# Reading a nanobody interface on a Bacteroidota ABM domain protein

The surface covered by this nanobody combined helices, strands and loops, with aromatic and aliphatic side chains set among polar and charged ones. It belonged to an ABM domain-containing protein from Bacteroidota, possibly just one domain of it. All structures and binding effects here came from computation rather than measurement.

Target sequence: MKKNRLFQLQPFVLLCVLSLTFAGCSPQHNYAFKQFNAPSQEAVLSIQGYVIVNPKKIEDLKVKWNALVTEMSKKPGFIDSNLSKGIGKSKLVLAHSKWKDLATLRNAFADKKIIELEAKLPKKQFVHLFNFGSLNNYKKK

Starting nanobody: EVQLVESGGGLVQAGESLRLSCAASGSVSNIDIAGWYRQPPGKQREGVAAILFDGRREYAESVKGRFAISKANAKNTVYLQMNSLRPEDTAVYYCKVYVRYRNYWGQGTQVTVSS

Predicted complex (target, then binder):
Amino acid sequence: MKKNRLFQLQPFVLLCVLSLTFAGCSPQHNYAFKQFNAPSQEAVLSIQGYVIVNPKKIEDLKVKWNALVTEMSKKPGFIDSNLSKGIGKSKLVLAHSKWKDLATLRNAFADKKIIELEAKLPKKQFVHLFNFGSLNNYKKK
Amino acid sequence: EVQLVESGGGLVQAGESLRLSCAASGSVSNIDIAGWYRQPPGKQREGVAAILFDGRREYAESVKGRFAISKANAKNTVYLQMNSLRPEDTAVYYCKVYVRYRNYWGQGTQVTVSS
Repeated sequence: MKKNRLFQLQPFVLLCVLSLTFAGCSPQHNYAFKQFNAPSQEAVLSIQGYVIVNPKKIEDLKVKWNALVTEMSKKPGFIDSNLSKGIGKSKLVLAHSKWKDLATLRNAFADKKIIELEAKLPKKQFVHLFNFGSLNNYKKK
Repeated sequence: EVQLVESGGGLVQAGESLRLSCAASGSVSNIDIAGWYRQPPGKQREGVAAILFDGRREYAESVKGRFAISKANAKNTVYLQMNSLRPEDTAVYYCKVYVRYRNYWGQGTQVTVSS
């Protein structure tokens, strides 16, 4: 059977079958497209996931993320950002940015310098957008 | 701004193949998510195929094994290879891409499969 990097069918077929039993394998239900179809939203949190297998590359990610944040912070609607390493043996790194609304986030990412800096980051594992604090907003003072 | 131009639609007989193309132009540095949708006559638009952030490909059950989605990053182009076409595949086919927190739609290309 044809086994190439684009069509490693056995692992892909098994994953897709499992996804079908729990829903979410169909393009009609593609959550990423549904999320980015959203109309104007306020209080937007962007979460990006990176899988960093070589721990020495975490410093490189930090440098590139900081360069991007420096430019994002000049844009209207930017609120804050953080970069968080997974605990223990986790290889996941989460990059967060908060924006006044979805429009300000989208406008910032139309800027050529921001686009260039984002392109230098590792390939994203996922991107999710949230209305931050929408279900519960507790702050200890 | 990003604009999408679909091509490769047309009239074919059942059992034949078509390859749809969707060329992205404008402020495009990379297409992160791509998909094909279709609207059969008198029906709602439905998802056909997608490529996700991590490169996984998803297909509607009705097209699995017959259709293949791909993209050429160097050309900012998305393809849909449609094999073993059936009359029920008759629809307007739409390309959809995600680029930096925005979705973009093509205008559509007609595919008609006669028996």

Numbering runs sequentially along each chain, not by an antibody scheme. All mutations were in the nanobody, and target residues are labelled as such. Each design was made from, and compared with, the baseline: the best design up to that point.

## 1. Positions 29, 50 and 52

With S to Y at position 29, A to V at position 50 and L to S at position 52, the design came out ahead in the prediction. In CDR1, serine had only grazed target I115, whereas tyrosine lay against target I115 and A119. In CDR2, V50 turned marginal contacts into packing on target P27, N30 and F33, while position 52 still just brushed target N30. Better-filled space probably helped, though no mutation was isolated. All three entered the baseline.

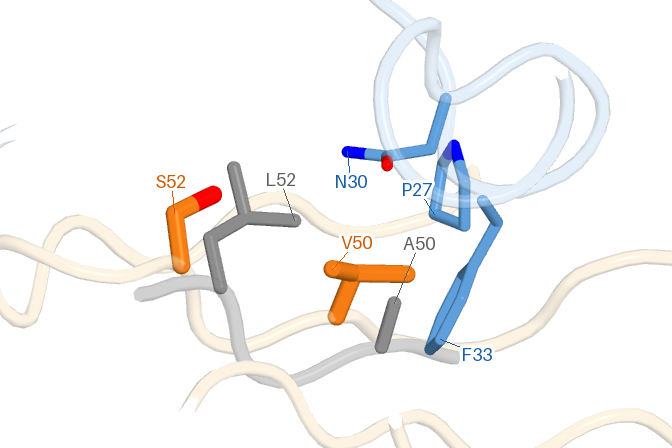
A50V and L52S near target P27, N30 and F33, with old side chains gray, new ones orange and target residues blue. The close-ups each come from a single predicted structure, whose polar contacts are dashed; the description keeps to bonds found in a majority of the models.

## 2. Positions 29, 50 and 98

Y to S at position 29, V to A at position 50 and Y to L at position 98 came out far behind in the prediction, with no reliable binding pose. Two mutations restored starting residues, and the third removed a CDR3 ring from target F33 and F36. Lost hydrophobic packing was a plausible cause, but the blame could not be divided.

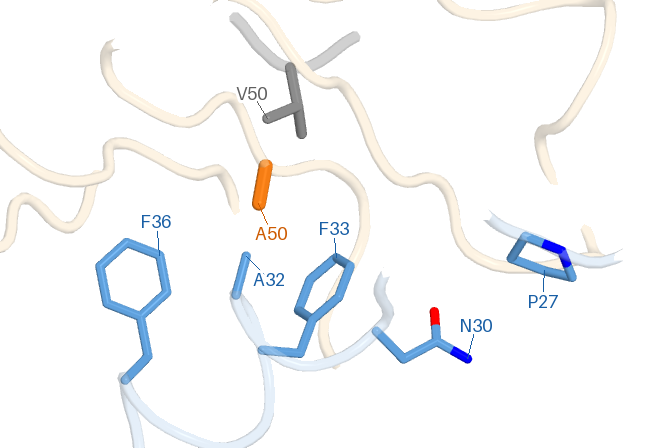
V50A near target P27, N30 and F33.

## 3. Positions 33 and 101

Pairing I to M at position 33 with Y to L at position 101 left the design far behind in the prediction, without a credible pose. Binder I33 had rested on target F33. Binder Y101 had packed among target F36, L105, F109 and L129, hydrogen bonding to target S46 and Q48 and, through its backbone, to target R106. Leucine offered neither ring nor hydroxyl, although methionine may also have mattered.

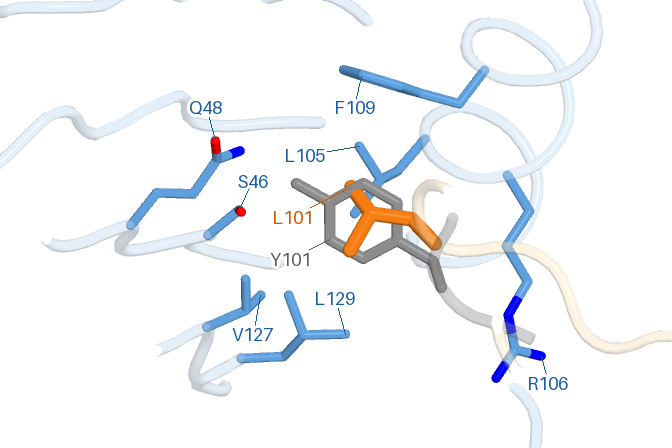
Y101L among target S46, Q48, L105, F109 and L129.

## 4. Position 98

On its own, Y to R at position 98 came out far behind in the prediction. No dependable pose remained. Tyrosine had sat against target F33 and F36, and a flexible, charged side chain presumably made a poor substitute for a flat ring on that greasy patch.

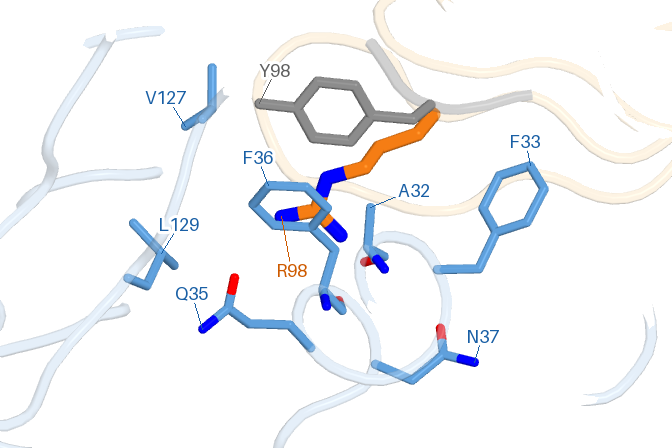
Y98R laid onto the earlier design's pose, near target F33 and F36.

## 5. Positions 29, 98 and 101

The design with Y to N at position 29, Y to M at position 98 and Y to R at position 101 fell far behind in the prediction and could not be placed with confidence. It gave up rings that had contacted target I115, the target F33 and F36 patch, and the pocket around target L105. Any of these losses might have been responsible.

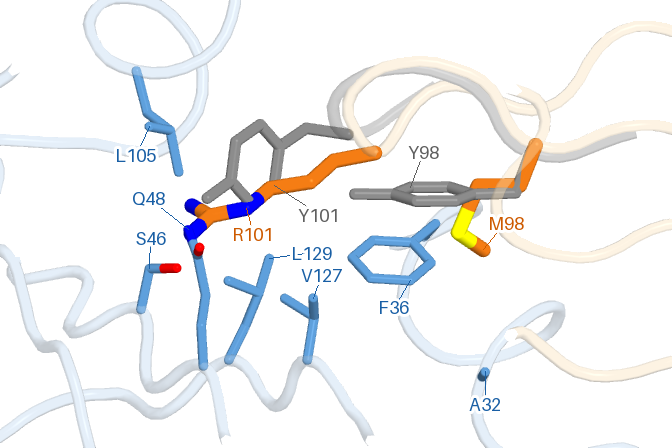
Y101R and Y98M laid onto the earlier design's pose, near target F36, S46, Q48 and L105.

## 6. Positions 30, 54 and 103

N to Q at position 30, D to N at position 54 and N to Y at position 103 came out behind in the prediction. The first two stayed peripheral. Binder N103 had hydrogen bonded to target N37 and the backbone of target F33, whereas tyrosine only packed on target F36 and N37. Trading a compact amide for bulk may have cost more than it returned.

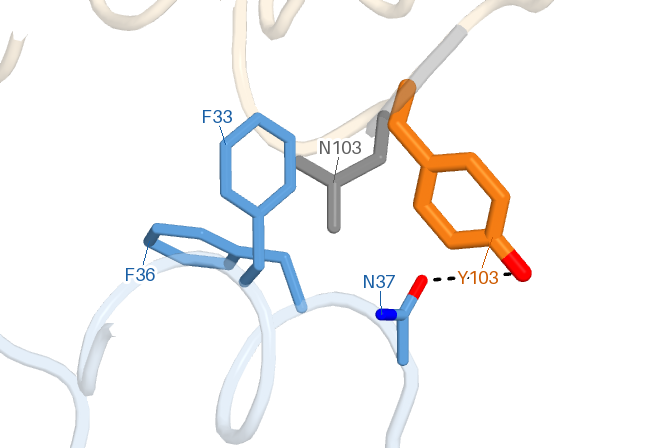
N103Y beside target F33, F36 and N37.

## 7. Positions 96 and 102

The prediction put K to Q at position 96, together with R to K at position 102, behind the baseline. Q96 still touched target F33, and K102 still lay on target R106. Elsewhere, binder Y37 lost its hydrogen bond to the target P27 backbone, and binder Y98 slipped off target F33. Those indirect shifts may have contributed.

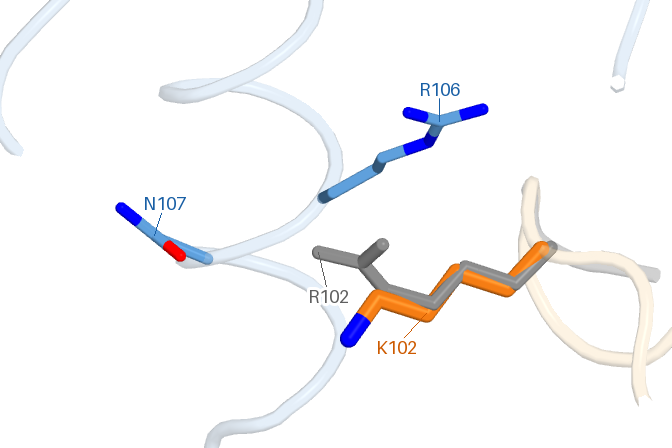
R102K next to target R106 and N107.

## 8. Position 101

Y to R at position 101, this time alone, came out far behind in the prediction and yielded no trustworthy pose. Tyrosine had matched a pocket with hydrophobic walls and polar partners in target S46 and Q48. Arginine can donate hydrogen bonds, but its shape and charge probably suited those walls badly.

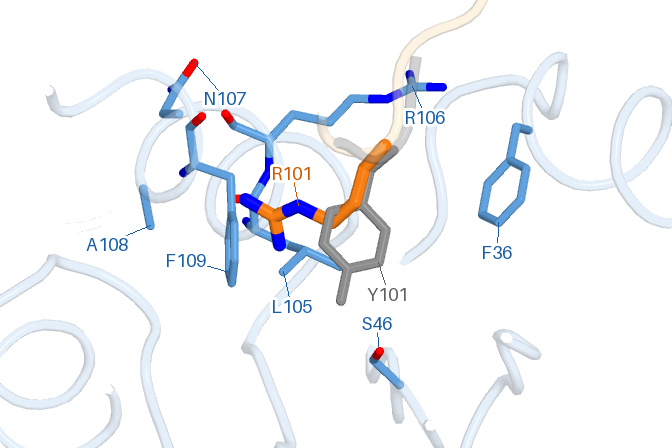
Y101R laid onto the earlier design's pose, near target F36, S46, L105 and F109.

## 9. Positions 58 and 101

Combining E to G at position 58 with Y to W at position 101 sent the design far behind in the prediction, its pose unresolved. Binder E58 had only skimmed the target loop around P27. Tryptophan kept an aromatic ring but was larger and lacked the hydroxyl, which could explain the result, although glycine might also have loosened CDR2.

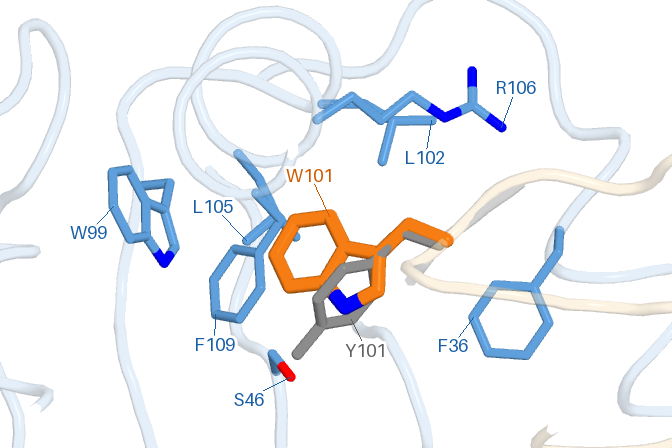
Y101W laid onto the earlier design's pose, near target F36, S46, L105 and F109.

## 10. Positions 29 and 101

Y to F at position 29 plus Y to P at position 101 came out far behind in the prediction, with no convincing pose. Phenylalanine retained a ring that could have covered target I115 and A119. Proline seemed the likelier problem, since it could neither fill the tyrosine's pocket nor donate a backbone hydrogen bond.

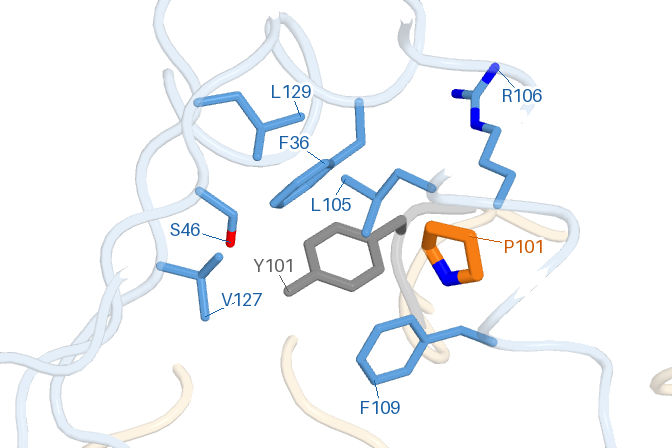
Y101P laid onto the earlier design's pose, near target S46, L105, R106 and F109.

## 11. Positions 35 and 100

With G to L at position 35 and R to F at position 100, the design landed far behind in the prediction and had no settled pose. Binder G35 had sat just within reach of target F33, so leucine may have crowded it. Binder R100 had packed on target F109 and I115 and hydrogen bonded to the former's backbone, where a rigid ring might have fitted poorly.

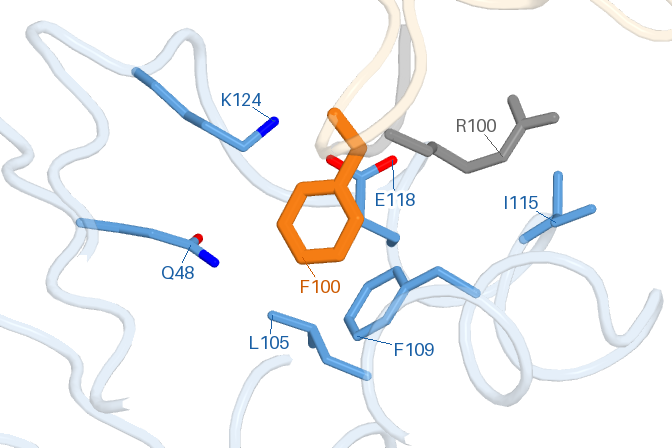
R100F laid onto the earlier design's pose, near target F109, I115 and E118.

## 12. Position 97

V to L at position 97 came out about level in the prediction. Both side chains made only glancing contact with target F33, so the extra carbon apparently had little to grip. Binder Y29 lost its packing on target A119, and the baseline stayed unchanged.

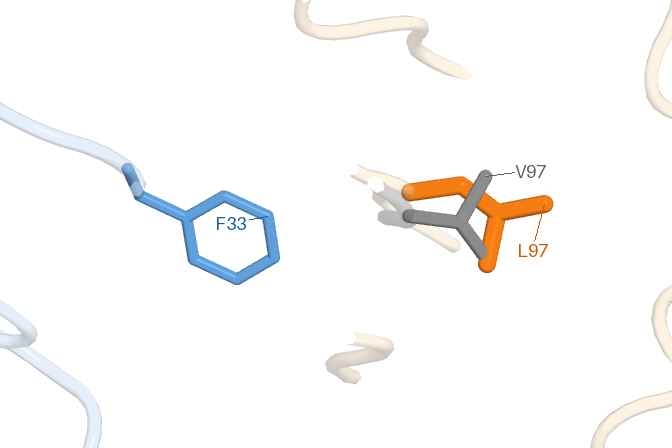
V97L near target F33.

## 13. Positions 27 and 35

S to T at position 27 and G to S at position 35 finished behind in the prediction. Binder position 27 remained at the fringe of target I115. S35 now pressed on target F33, but framework residue Y37 lost both its packing there and its hydrogen bond to the target P27 backbone. The added side chain may have displaced a more useful contact.

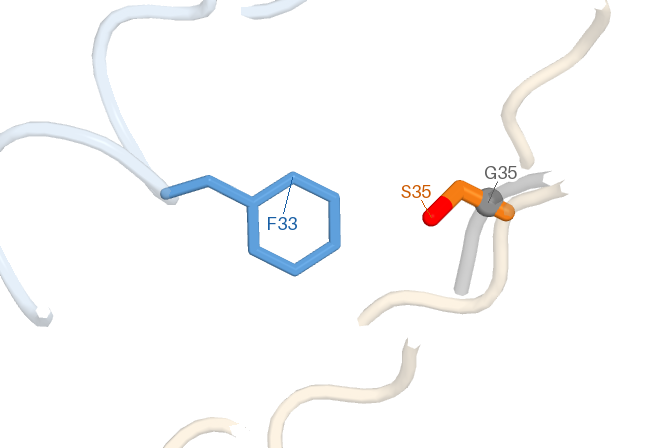
G35S against target F33.

## 14. Position 96

K to I at position 96 came out roughly even in the prediction and was not kept. Isoleucine packed on target F33 as lysine had, suggesting that the hydrocarbon portion mattered more than the charge. Binder Y98 again lost contact with target F33, so that loss alone probably did not explain design 7.

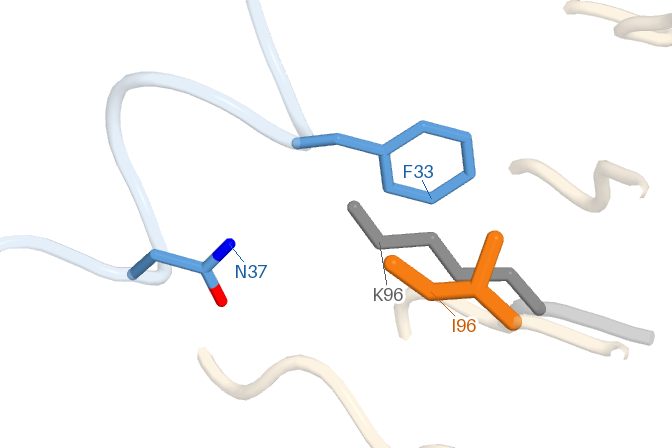
K96I near target F33 and N37.

## 15. Positions 55 and 100

G to T at position 55 with R to N at position 100 came out ahead in the prediction. The light CDR2 contact moved from target K123 to Q125. N100 kept the packing on target F109 and I115 but not the hydrogen bond to the target backbone. Meanwhile, binder Y29 gained packing and a hydrogen bond with target E116, and binder E58 hydrogen bonded to target N30. The benefit may therefore have been indirect. Both mutations joined the baseline.

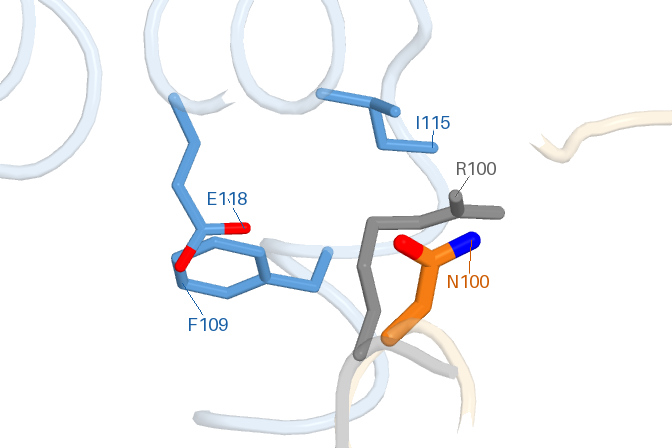
R100N near target F109, I115 and E118.

## 16. Position 33

I to V at position 33 moved the design ahead in the prediction. Valine kept the contact with target F33 but gave up target A32. Binder F53 gained packing on target Y31, while binder N103 lost its hydrogen bond to target N37. A slightly smaller side chain may have let the surfaces settle together, and valine was carried forward.

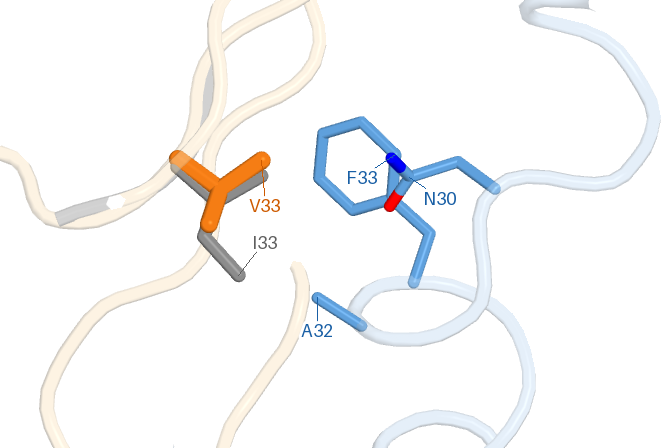
I33V near target N30, A32 and F33.

## 17. Position 33

V to W at position 33 came out far behind in the prediction, leaving no reliable pose. Valine had fitted against target F33, and the much larger indole probably had no room there. That reading agreed with the gain from trimming isoleucine.

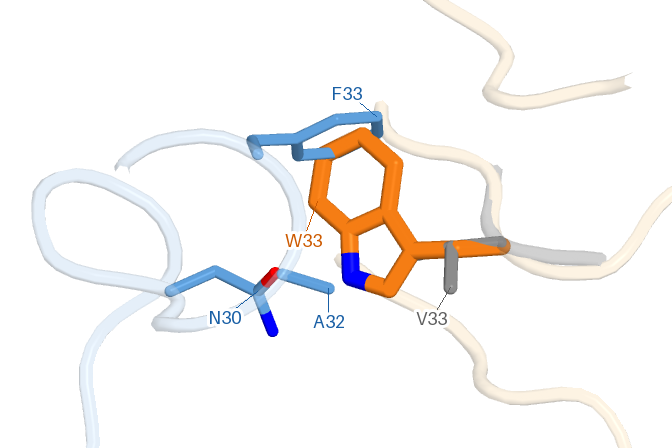
V33W laid onto the earlier design's pose, near target N30, A32 and F33.

## 18. Positions 32 and 102

D to E at position 32 and R to T at position 102 dropped far behind in the prediction, without a credible pose. Binder D32 had formed a salt bridge with target K124, which a longer acid might have misaligned. Threonine removed a like-charge pairing with target R106, but also the long side chain that had packed on it. The two effects could not be separated.

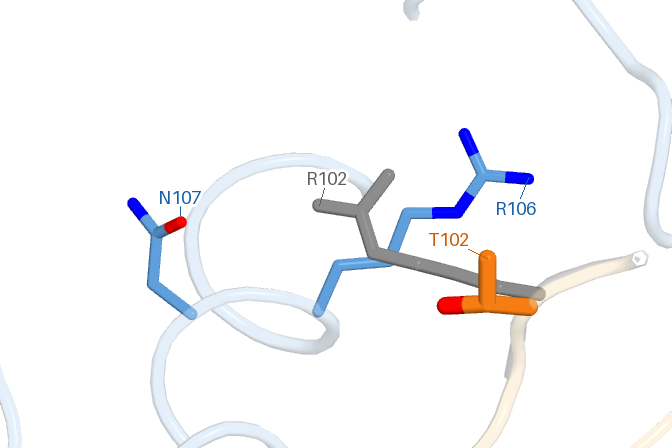
R102T laid onto the earlier design's pose, near target R106 and N107.

## The resulting nanobody

Design 16 was the best overall, carrying Y29, V33, V50, S52, T55 and N100. It came out far ahead of the start in the prediction, though its modelled interface was only moderately confident.

Final sequence: EVQLVESGGGLVQAGESLRLSCAASGSVYNIDVAGWYRQPPGKQREGVAVISFDTRREYAESVKGRFAISKANAKNTVYLQMNSLRPEDTAVYYCKVYVNYRNYWGQGTQVTVSS

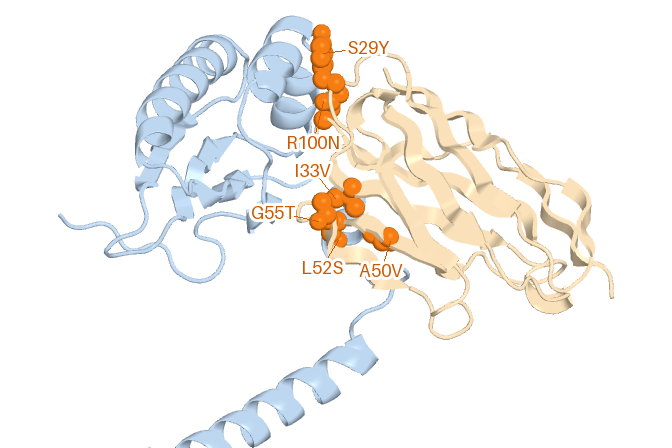
The final complex, with the target pale blue, the nanobody pale orange and side chains differing from the start as orange spheres.

## What this target wants

The predictions favored tyrosine at binder position 101, with its ring among target L105, F109 and L129 and its hydroxyl near target S46 and Q48. They also favored tyrosine at position 98, against target F33 and F36. Every design replacing either fell far behind, although only the arginine mutations were tested alone.

Around target F33, the predictions preferred modest side chains: valine at binder position 33 and, on evidence from combined mutations, valine at 50, glycine at 35 and asparagine at 103. Binder Y37 and F53 added aromatic packing, Y29 covered the target helix around I115 alongside the compact N100, and D32 paired with target K124. Binder positions 96 and 97 tolerated the aliphatic swaps tried.

The things to avoid, by these predictions, were charge in place of the tyrosines at 98 and 101, bulk at binder position 33, and probably any side chain at 35.